# Fitting a minibinder to a Runella FecR domain protein

This site on a FecR protein domain-containing protein from Runella mixes exposed hydrocarbon with acidic and basic side chains. A binder has to cover the greasy parts without stranding charges or polar backbone groups away from water. All structures and outcomes here come from computational predictions of the interface, not from measurements.

Target sequence: MKAVSLFLVVQLFIYSVKAQDFFKVKAGEEPKKAIPATLQYLHPQFQTGKVVFLNGTTSVAQLNYNLLLSEIHFINNNKDTLSLANEQLIKEIFVGSQQFIFDAKYGYLLIEPAPESLIRLGTKQELRVTNVERVGGYQQSLGATSTKSYSSFSNGNASVQKLDPKGDVVFRKYGIHFFIDQNNRCYKTTKSSLHKIFPKYKKQIDSYLQENTIDFQNEKDLNDIIQFCRQFT

Starting minibinder: MSELQRALDELLDVLEEVAEARGEEQLLARVRAFQQAVREYGDPDDDDALIAFSTILRKARLFGGRISDAELDRRFERVEAAIS

In silico complex, binder last:
């Protein structure tokens, strides 16, 4: 009984420690080598998926999304890990059941599982350097990581930092959300973007926003306004 | 071309020269892809340009930031200043 109880406690502690969403890279270490693969990649293992090109052809491969480099990787016949090239020719990528699109301005976006005829939520996720990590970062699970808010890092000007600094730096998962229309066009999450997507329904959108507080950086609030707007399609 | 787009293009030109001189073939291929992306970026909104070019700058740092070169360091600093 005591040995079994100790074993269970140790197993739970070890598992909890491994589920963190950040990593400290020591001075002089190369981030690509120092950061564990389980934190660098969206999925713990490469998954069978496919790349669908604009010309309608497809390629099947073992695929994953690298959060540090913000790119889709595949494993070639020599077991090398390579990045996708010619991204402008790509219509969409499926990593297992997860859909990605490539946008010329925003890069790879993970698209929520919903019909293409509907407005959808897209998410750009990446590892970024942060100056300070609050205790709250330790509360996020690896598999369900969603940065509570896109901090000043989401405005772009604070997201650019030296990646080969003289001291230790902390990498953390961050996400930026986008509205995705029925033609896979990507929009920043703003009222103005909703007006561009639904020009005939501006008054209805404005009335909804007057009656409902929407934080356009909060995923739940974005899902609420997206669900409301789905009546327009 | 915006000031940021120009600064990033100039950084990538220096990085290309350094990568070629040092025989860094994988870096060189990535830099040329970055150059194409920056040069093909049309008439960008400043906000959209900031997101797109910030990603390219971060990747250039990850692949090229280990190279000890004073001119390269100055070019990185110029782009970082143009973004802030």
């Amino acid at each position: 009984m005591k040995a079994v109880s100790l074993f269970l406690v140790v197993q739970l502690f070890i598992y909890s420690v491994k589920a963190q969403d950040f990593f400290k890279v020591k001075a002089g270490e190369e981030p690509k080598k120092a950061i564990p693969a389980t934190l660098q990649y969206l999925h713990p293992q490469f998954q069978t998926g496919k790349v669908v090109f604009l010309n309608g052809t497809t390629s099947v491969a073992q695929l994953n999304y690298n959060l540090l480099l913000s790119e889709i990787h595949f494993i070639n016949n020599n077991k090398d890990t390579l990045s996708l090239a010619n991204e402008q020719l790509i219509k969409e990528i499926f990593v297992g059941s997860q859909q990605f699109i490539f946008d010329a301005k925003y890069g790879y976006l993970l698209i929520e599982p919903a019909p293409e005829s509907l407005i959808r939520l897209g998410t750009k996720q990446e590892l970024r350097v942060t100056n300070v990590e609050r205790v709250g970062g330790y509360q996020q699970s690896l598999g369900a990581t969603s940065t509570k808010s896109y901090s000043s890092f989401s405005n772009g000007n604070a997201s650019v930092q030296k990646l080969d600094p003289k001291g230790d730096v902390v990498f953390r998962k961050y996400g930026i959300h986008f509205f995705i229309d029925q033609n896979n066009r990507c929009y920043k999450t703003t009222k103005s973007s909703l007006h561009k997507i639904f020009p005939k329904y501006k008054k209805q959108i404005d009335s909804y926003l007057q009656e409902n507080t929407i934080d356009f950086q909060n995923e739940k609030d974005l899902n609420d306004i997206i669900q409301f707007c789905r009546q327009f399609t | 071309m915006s000031e940021l787009q120009r600064a990033l293009d100039e950084l990538l030109d220096v990085l290309e020269e350094v990568a070629e001189a040092r025989g860094e073939e994988q870096l060189l291929a990535r830099v040329r892809a970055f150059q194409q992306a920056v040069r093909e970026y049309g008439d960008p909104d400043d906000d959209d340009a900031l997101i797109a070019f910030s990603t390219i700058l971060r990747k250039a740092r990850l692949f090229g930031g280990r190279i000890s070169d004073a001119e390269l360091d100055r070019r990185f600093e110029r782009v970082e200043a143009a973004i802030s």

Each mutant is built on the best design so far and compared with it. All replacements are in the binder.

## p.Arg30Tyr/p.Thr55Gln

The p.Arg30Tyr/p.Thr55Gln change seems to hurt predicted binding. Arg30, on helix 2, forms a salt bridge with target Glu71, which neutral tyrosine cannot reproduce. Thr55, on helix 3, only grazes the target. The mutant has no reliable placement, so its new contacts are unknown.

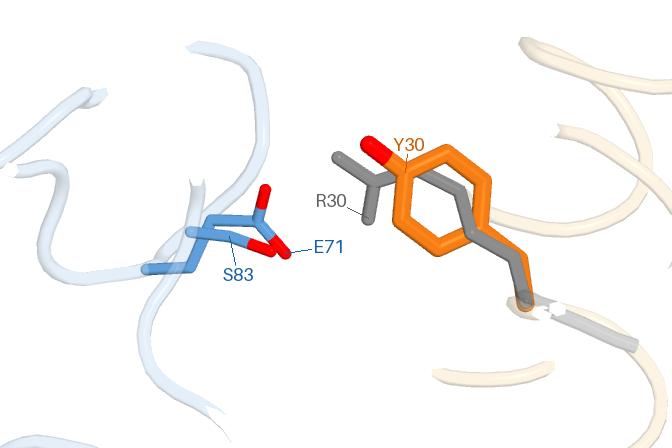
p.Arg30Tyr overlaid on the earlier pose near target Glu71 and Ser83, with the old side chain gray, the new one orange and target residues blue. These views use one predicted model apiece and draw its polar contacts as dashes; some don't hold up in repeat predictions, and the text doesn't count them.

## p.Arg58Leu/p.Leu62Val

The p.Arg58Leu/p.Leu62Val variant is predicted to bind less avidly than the best design so far. On helix 3, Arg58 hydrogen-bonds to the target's Leu68 backbone and Ser70 and pairs with Glu126, while Leu62 covers target Pro31, Leu68, Leu69 and Leu163. Leucine offers no polar group and valine has less reach, which may explain why no clear pose emerges.

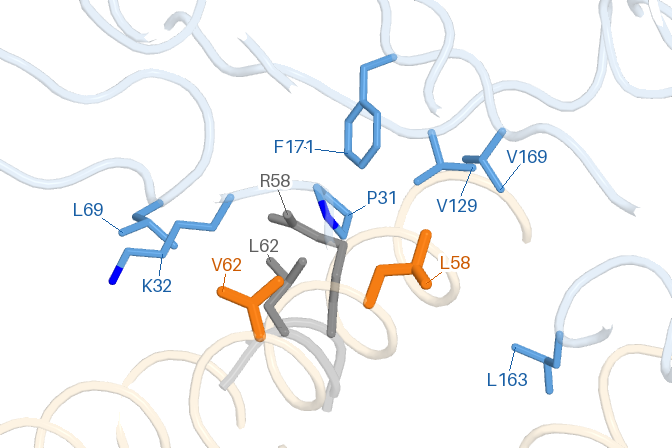
p.Arg58Leu/p.Leu62Val with target Pro31, Leu69 and Leu163.

## p.Ile51Thr/p.Arg61Lys

With p.Ile51Thr/p.Arg61Lys, modelled binding drops and the docking becomes uncertain. Ile51 rests against target Tyr106, and Arg61 against target Leu163. Threonine offers the aromatic ring less hydrocarbon, and lysine keeps the charge but lacks arginine's flat guanidinium group. Either could matter.

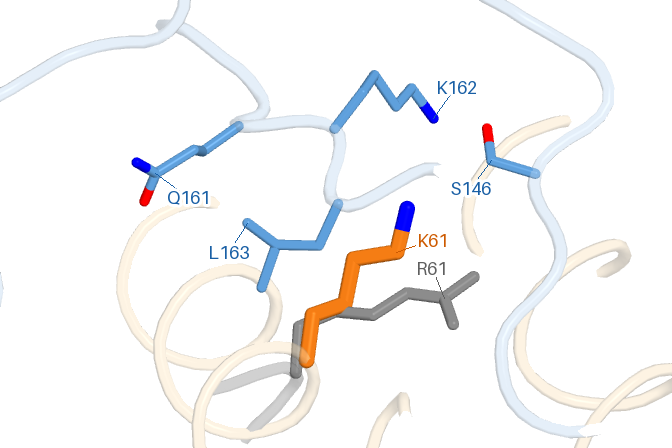
p.Arg61Lys with target Lys162 and Leu163.

## p.Arg58Lys/p.Lys59Ser

The p.Arg58Lys/p.Lys59Ser change appears to weaken predicted binding, leaving no dependable pose. Lysine is less suited to Arg58's spread of hydrogen bonds. Serine, meanwhile, gives up both jobs of Lys59: laying its stem on target Leu69 and pairing with target Glu71.

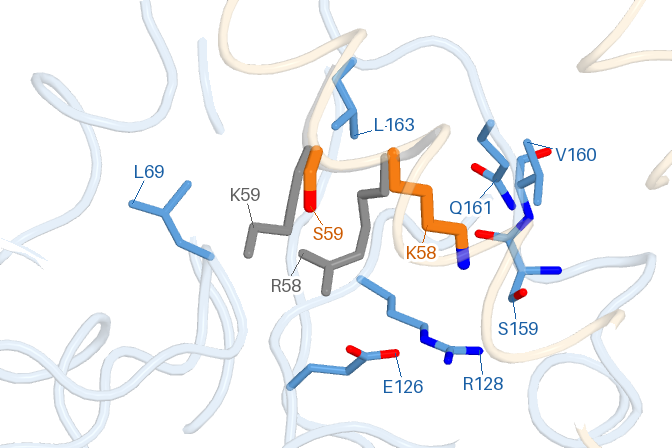
p.Arg58Lys/p.Lys59Ser overlaid on the earlier pose near target Leu69 and Glu126.

## p.Ser54Asn/p.Glu80Tyr

The p.Ser54Asn/p.Glu80Tyr variant is expected to bind less avidly, and its placement is unresolved. Ser54 only brushes target Val160, and Glu80, on helix 4, only brushes target Lys162. Such light contacts do not explain the result.

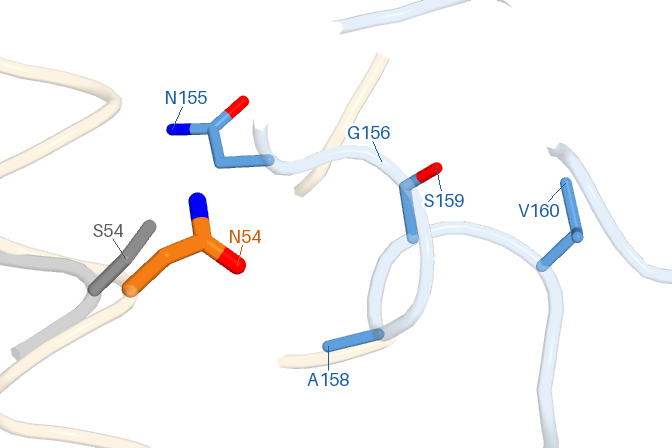
p.Ser54Asn with target Ala158, Ser159 and Val160.

## p.Ala52Asp/p.Arg66His

After p.Ala52Asp/p.Arg66His, computed binding falls, with no convincing complex. Ala52 sits against target Lys105, and the loop residue Arg66 forms a salt bridge with target Glu30. Shorter, mostly neutral histidine probably cannot keep that bridge. Aspartate might complement the lysine, but it also puts a charge where a methyl group fits.

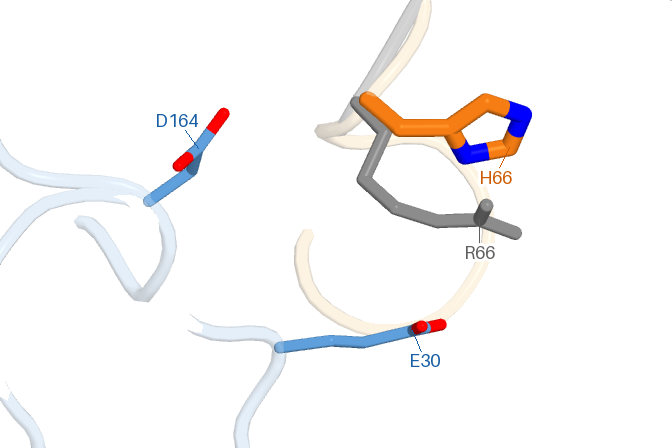
p.Arg66His overlaid on the earlier pose near target Glu30 and Asp164.

## p.Leu50Met/p.Leu57Ala

The p.Leu50Met/p.Leu57Ala change seems to hurt in the model, which cannot settle on a pose. Leu50 lies against target Gly156, whereas Leu57 has no consistent target contact. Flexible methionine may fit that loop less well, but the contacts offer little explanation.

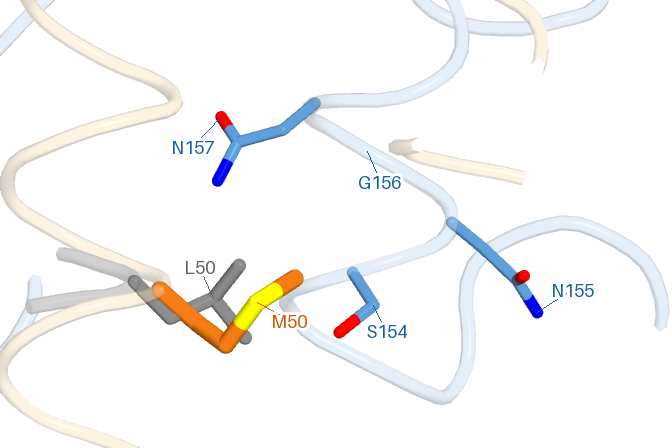
p.Leu50Met with target Asn155, Gly156 and Asn157.

## p.Thr55Arg/p.Ile83Leu

The p.Thr55Arg/p.Ile83Leu variant is predicted to bind more avidly than the best design so far, and both replacements are carried forward. Where threonine hardly reaches the target, Arg55 hydrogen-bonds to the backbone of target Ala104 and Lys105. Its long chain and donor-rich tip suit exposed carbonyls, a plausible source of the gain. Leu83 loses isoleucine's steady contact with target Val160.

The binder also shifts. Ile51 gains target Lys105, Leu62 gains target Phe171, and Arg66 bonds to the target's Lys26 backbone, while Asp48 lets go of target Tyr106 and Lys188.

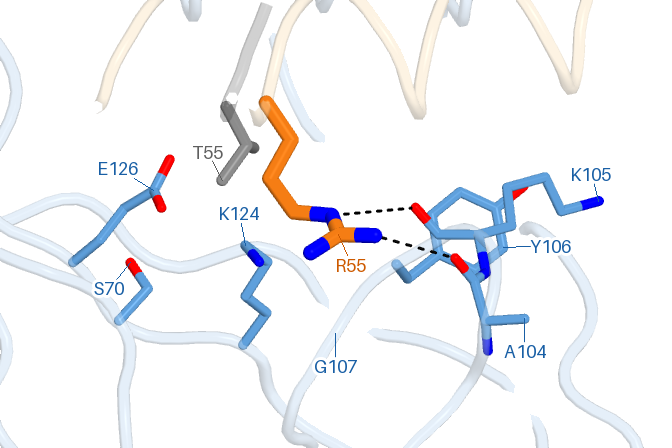
p.Thr55Arg with target Ala104, Lys105 and Tyr106.

## p.Arg55Phe/p.Leu57Phe

With p.Arg55Phe/p.Leu57Phe, modelled binding drops sharply and the pose is no longer trustworthy. A phenyl ring cannot donate Arg55's hydrogen bonds to the target backbone. Leu57 has no steady contact to lose, though extra bulk there could contribute.

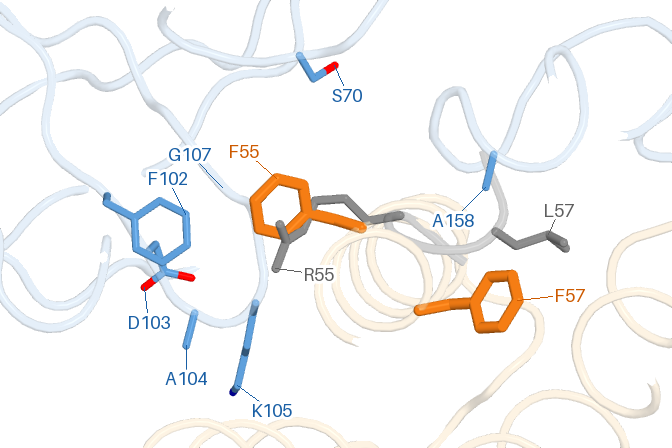
p.Arg55Phe/p.Leu57Phe with target Ala104, Lys105 and Ala158.

## p.Arg58Gln/p.Leu62Gln

The p.Arg58Gln/p.Leu62Gln change seems to hurt predicted binding badly, leaving the docking unclear. Arg58 now bonds to the target's Leu68 and Leu127 backbones, Ser70 and Glu126, a network that shorter, neutral glutamine probably cannot span. At position 62, a polar amide replaces hydrocarbon against target Pro31, Leu68 and Phe171.

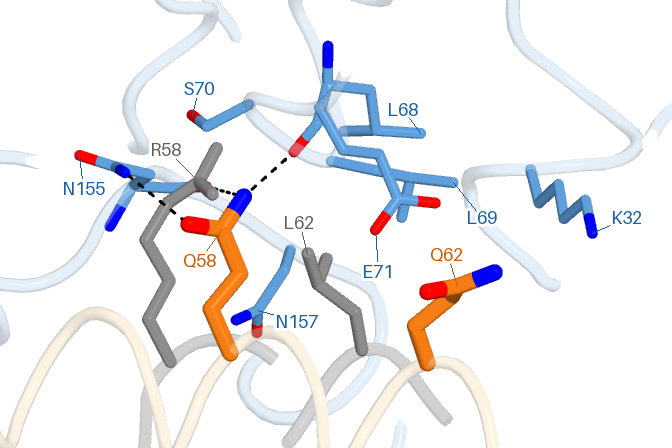
p.Arg58Gln/p.Leu62Gln with target Leu68, Leu69 and Ser70.

## p.Arg61His/p.Arg66Tyr

The p.Arg61His/p.Arg66Tyr variant is expected to bind far less avidly and finds no clear placement. In the best design so far, Arg61 leans on target Val160, while Arg66 touches target Leu163 and bonds to the target's Lys26 backbone. Rings may lack the flexible reach these contacts need.

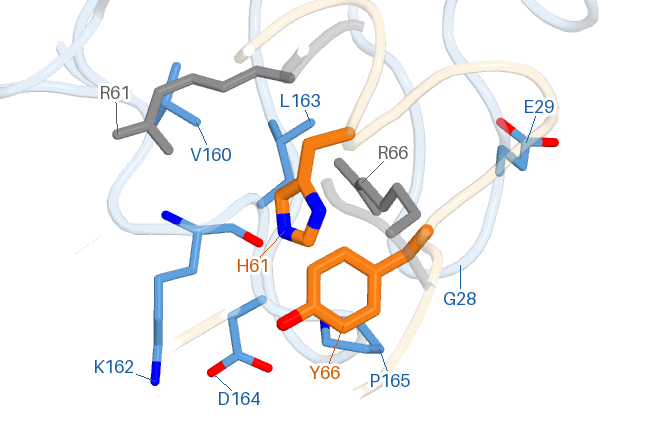
p.Arg61His/p.Arg66Tyr overlaid on the earlier pose near target Val160, Leu163 and Asp164.

## p.Arg30Glu/p.Asp48Glu

After p.Arg30Glu/p.Asp48Glu, computed binding falls steeply, with no credible pose. Reversing Arg30's charge would turn its attraction to target Glu71 into repulsion. Glu48 keeps the charge with which Asp48 pairs with target Lys105, so it looks milder, but neither replacement is tested alone.

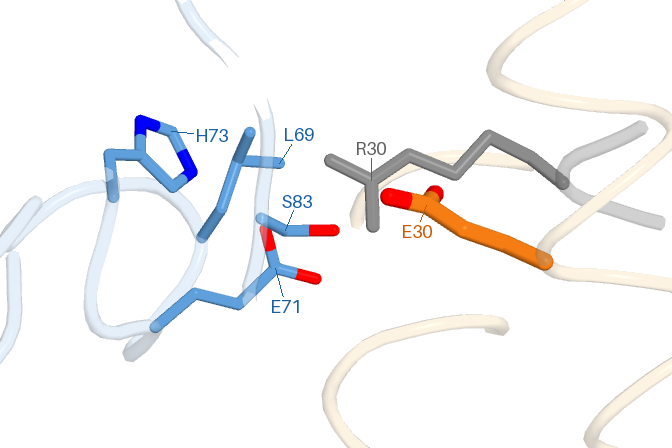
p.Arg30Glu overlaid on the earlier pose near target Glu71 and Ser83.

## p.Pro44Met/p.Leu57Ala

The p.Pro44Met/p.Leu57Ala change seems to help predicted binding, and both replacements are kept. The loop residue Pro44 has no lasting target contact, but methionine reaches target Ala104 and Lys105, plausibly adding nonpolar coverage. Ala57 just skims target Val160. It also appears in the unfavorable mutant with Met50, so its effect may depend on context.

Elsewhere, Arg30 gains a hydrogen bond to target Ser83 and Tyr41 meets target Ala104, while Arg66 loses its bond to the target's Lys26 backbone.

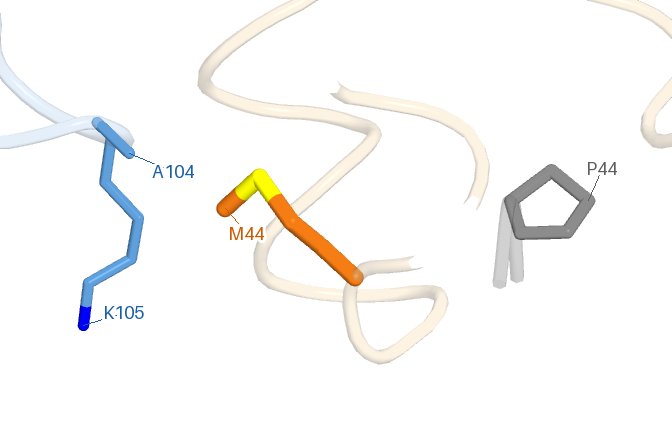
p.Pro44Met near target Ala104 and Lys105, with the old binder overlaid on the new pose.

## p.Leu62Ile/p.Phe63Leu

The p.Leu62Ile/p.Phe63Leu variant is predicted to bind far more avidly and becomes the best design so far. Ile62 keeps target Leu68 and Leu69 but drops Phe171. Leu63 keeps target Leu69 but drops Lys32. Meanwhile, Lys59 settles onto target Leu69 and Asp73 pairs with target Lys166, although Arg55 approaches the like charge of target Lys124.

The replaced side chains lose partners, so the gain may reflect a better overall fit around the target's leucines. Neither replacement can be credited alone.

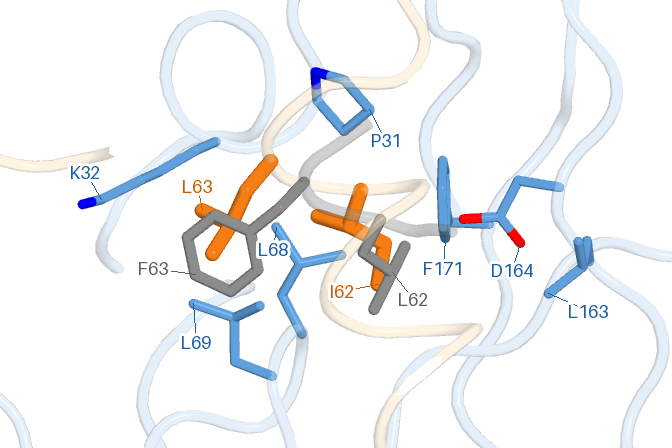
p.Leu62Ile/p.Phe63Leu with target Lys32, Leu68, Leu69 and Phe171.

## p.Arg30Trp/p.Ile51Val

With p.Arg30Trp/p.Ile51Val, modelled binding drops heavily. Trp30 lies against target Lys32, giving up arginine's salt bridge to target Glu71 and hydrogen bond to target Ser83. Val51, one carbon smaller, keeps target Lys105 but loses Tyr106. The binder shifts, and Met44, Arg61 and Leu83 lose contact with target Ala104, Leu163 and Val160, respectively.

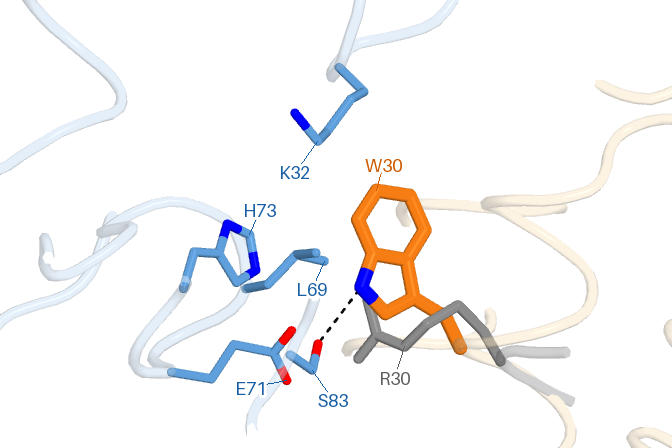
p.Arg30Trp with target Lys32, Glu71 and Ser83.

## The overall best design

The best design carries p.Pro44Met/p.Thr55Arg/p.Leu57Ala/p.Leu62Ile/p.Phe63Leu/p.Ile83Leu. Its predicted binding is far better than the starting design's, and its interface is modelled with confidence.

Final sequence: MSELQRALDELLDVLEEVAEARGEEQLLARVRAFQQAVREYGDMDDDDALIAFSRIARKARILGGRISDAELDRRFERVEAALS

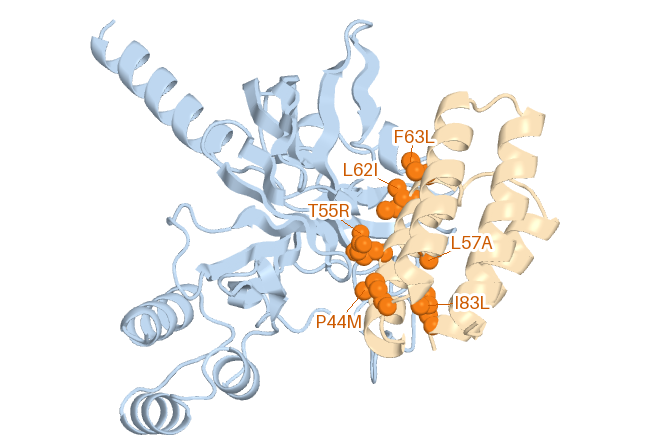
The final complex, with the target pale blue, the binder pale orange and side chains that differ from the start as orange spheres.

## What this target wants from a binder

The predictions favor aliphatic side chains at binder positions 62 and 63, specifically isoleucine and leucine, over the target's Leu68/Leu69 patch. They also favor Met44 on target Ala104 and Ile51 on target Lys105 and Tyr106.

Around this packing, they favor long, positively charged hydrogen-bond donors. Arg55 reaches the target's Ala104 and Lys105 backbones, Arg58 its Leu68 and Leu127 backbones, and Arg66 its Lys26 and Gly167 backbones. Arg61 lies along target Leu163 and Asp164, and both Arg30 and Lys59 pair with target Glu71. Binder acids Asp48 and Asp73 complement target Lys105 and Lys166.

The predictions disfavor replacing those arginines, even with lysine at 58 or 61, placing an acid opposite target Glu71, and putting smaller or polar side chains at binder positions 51 and 62. Every mutant combines two replacements, so these single-position preferences remain inferences.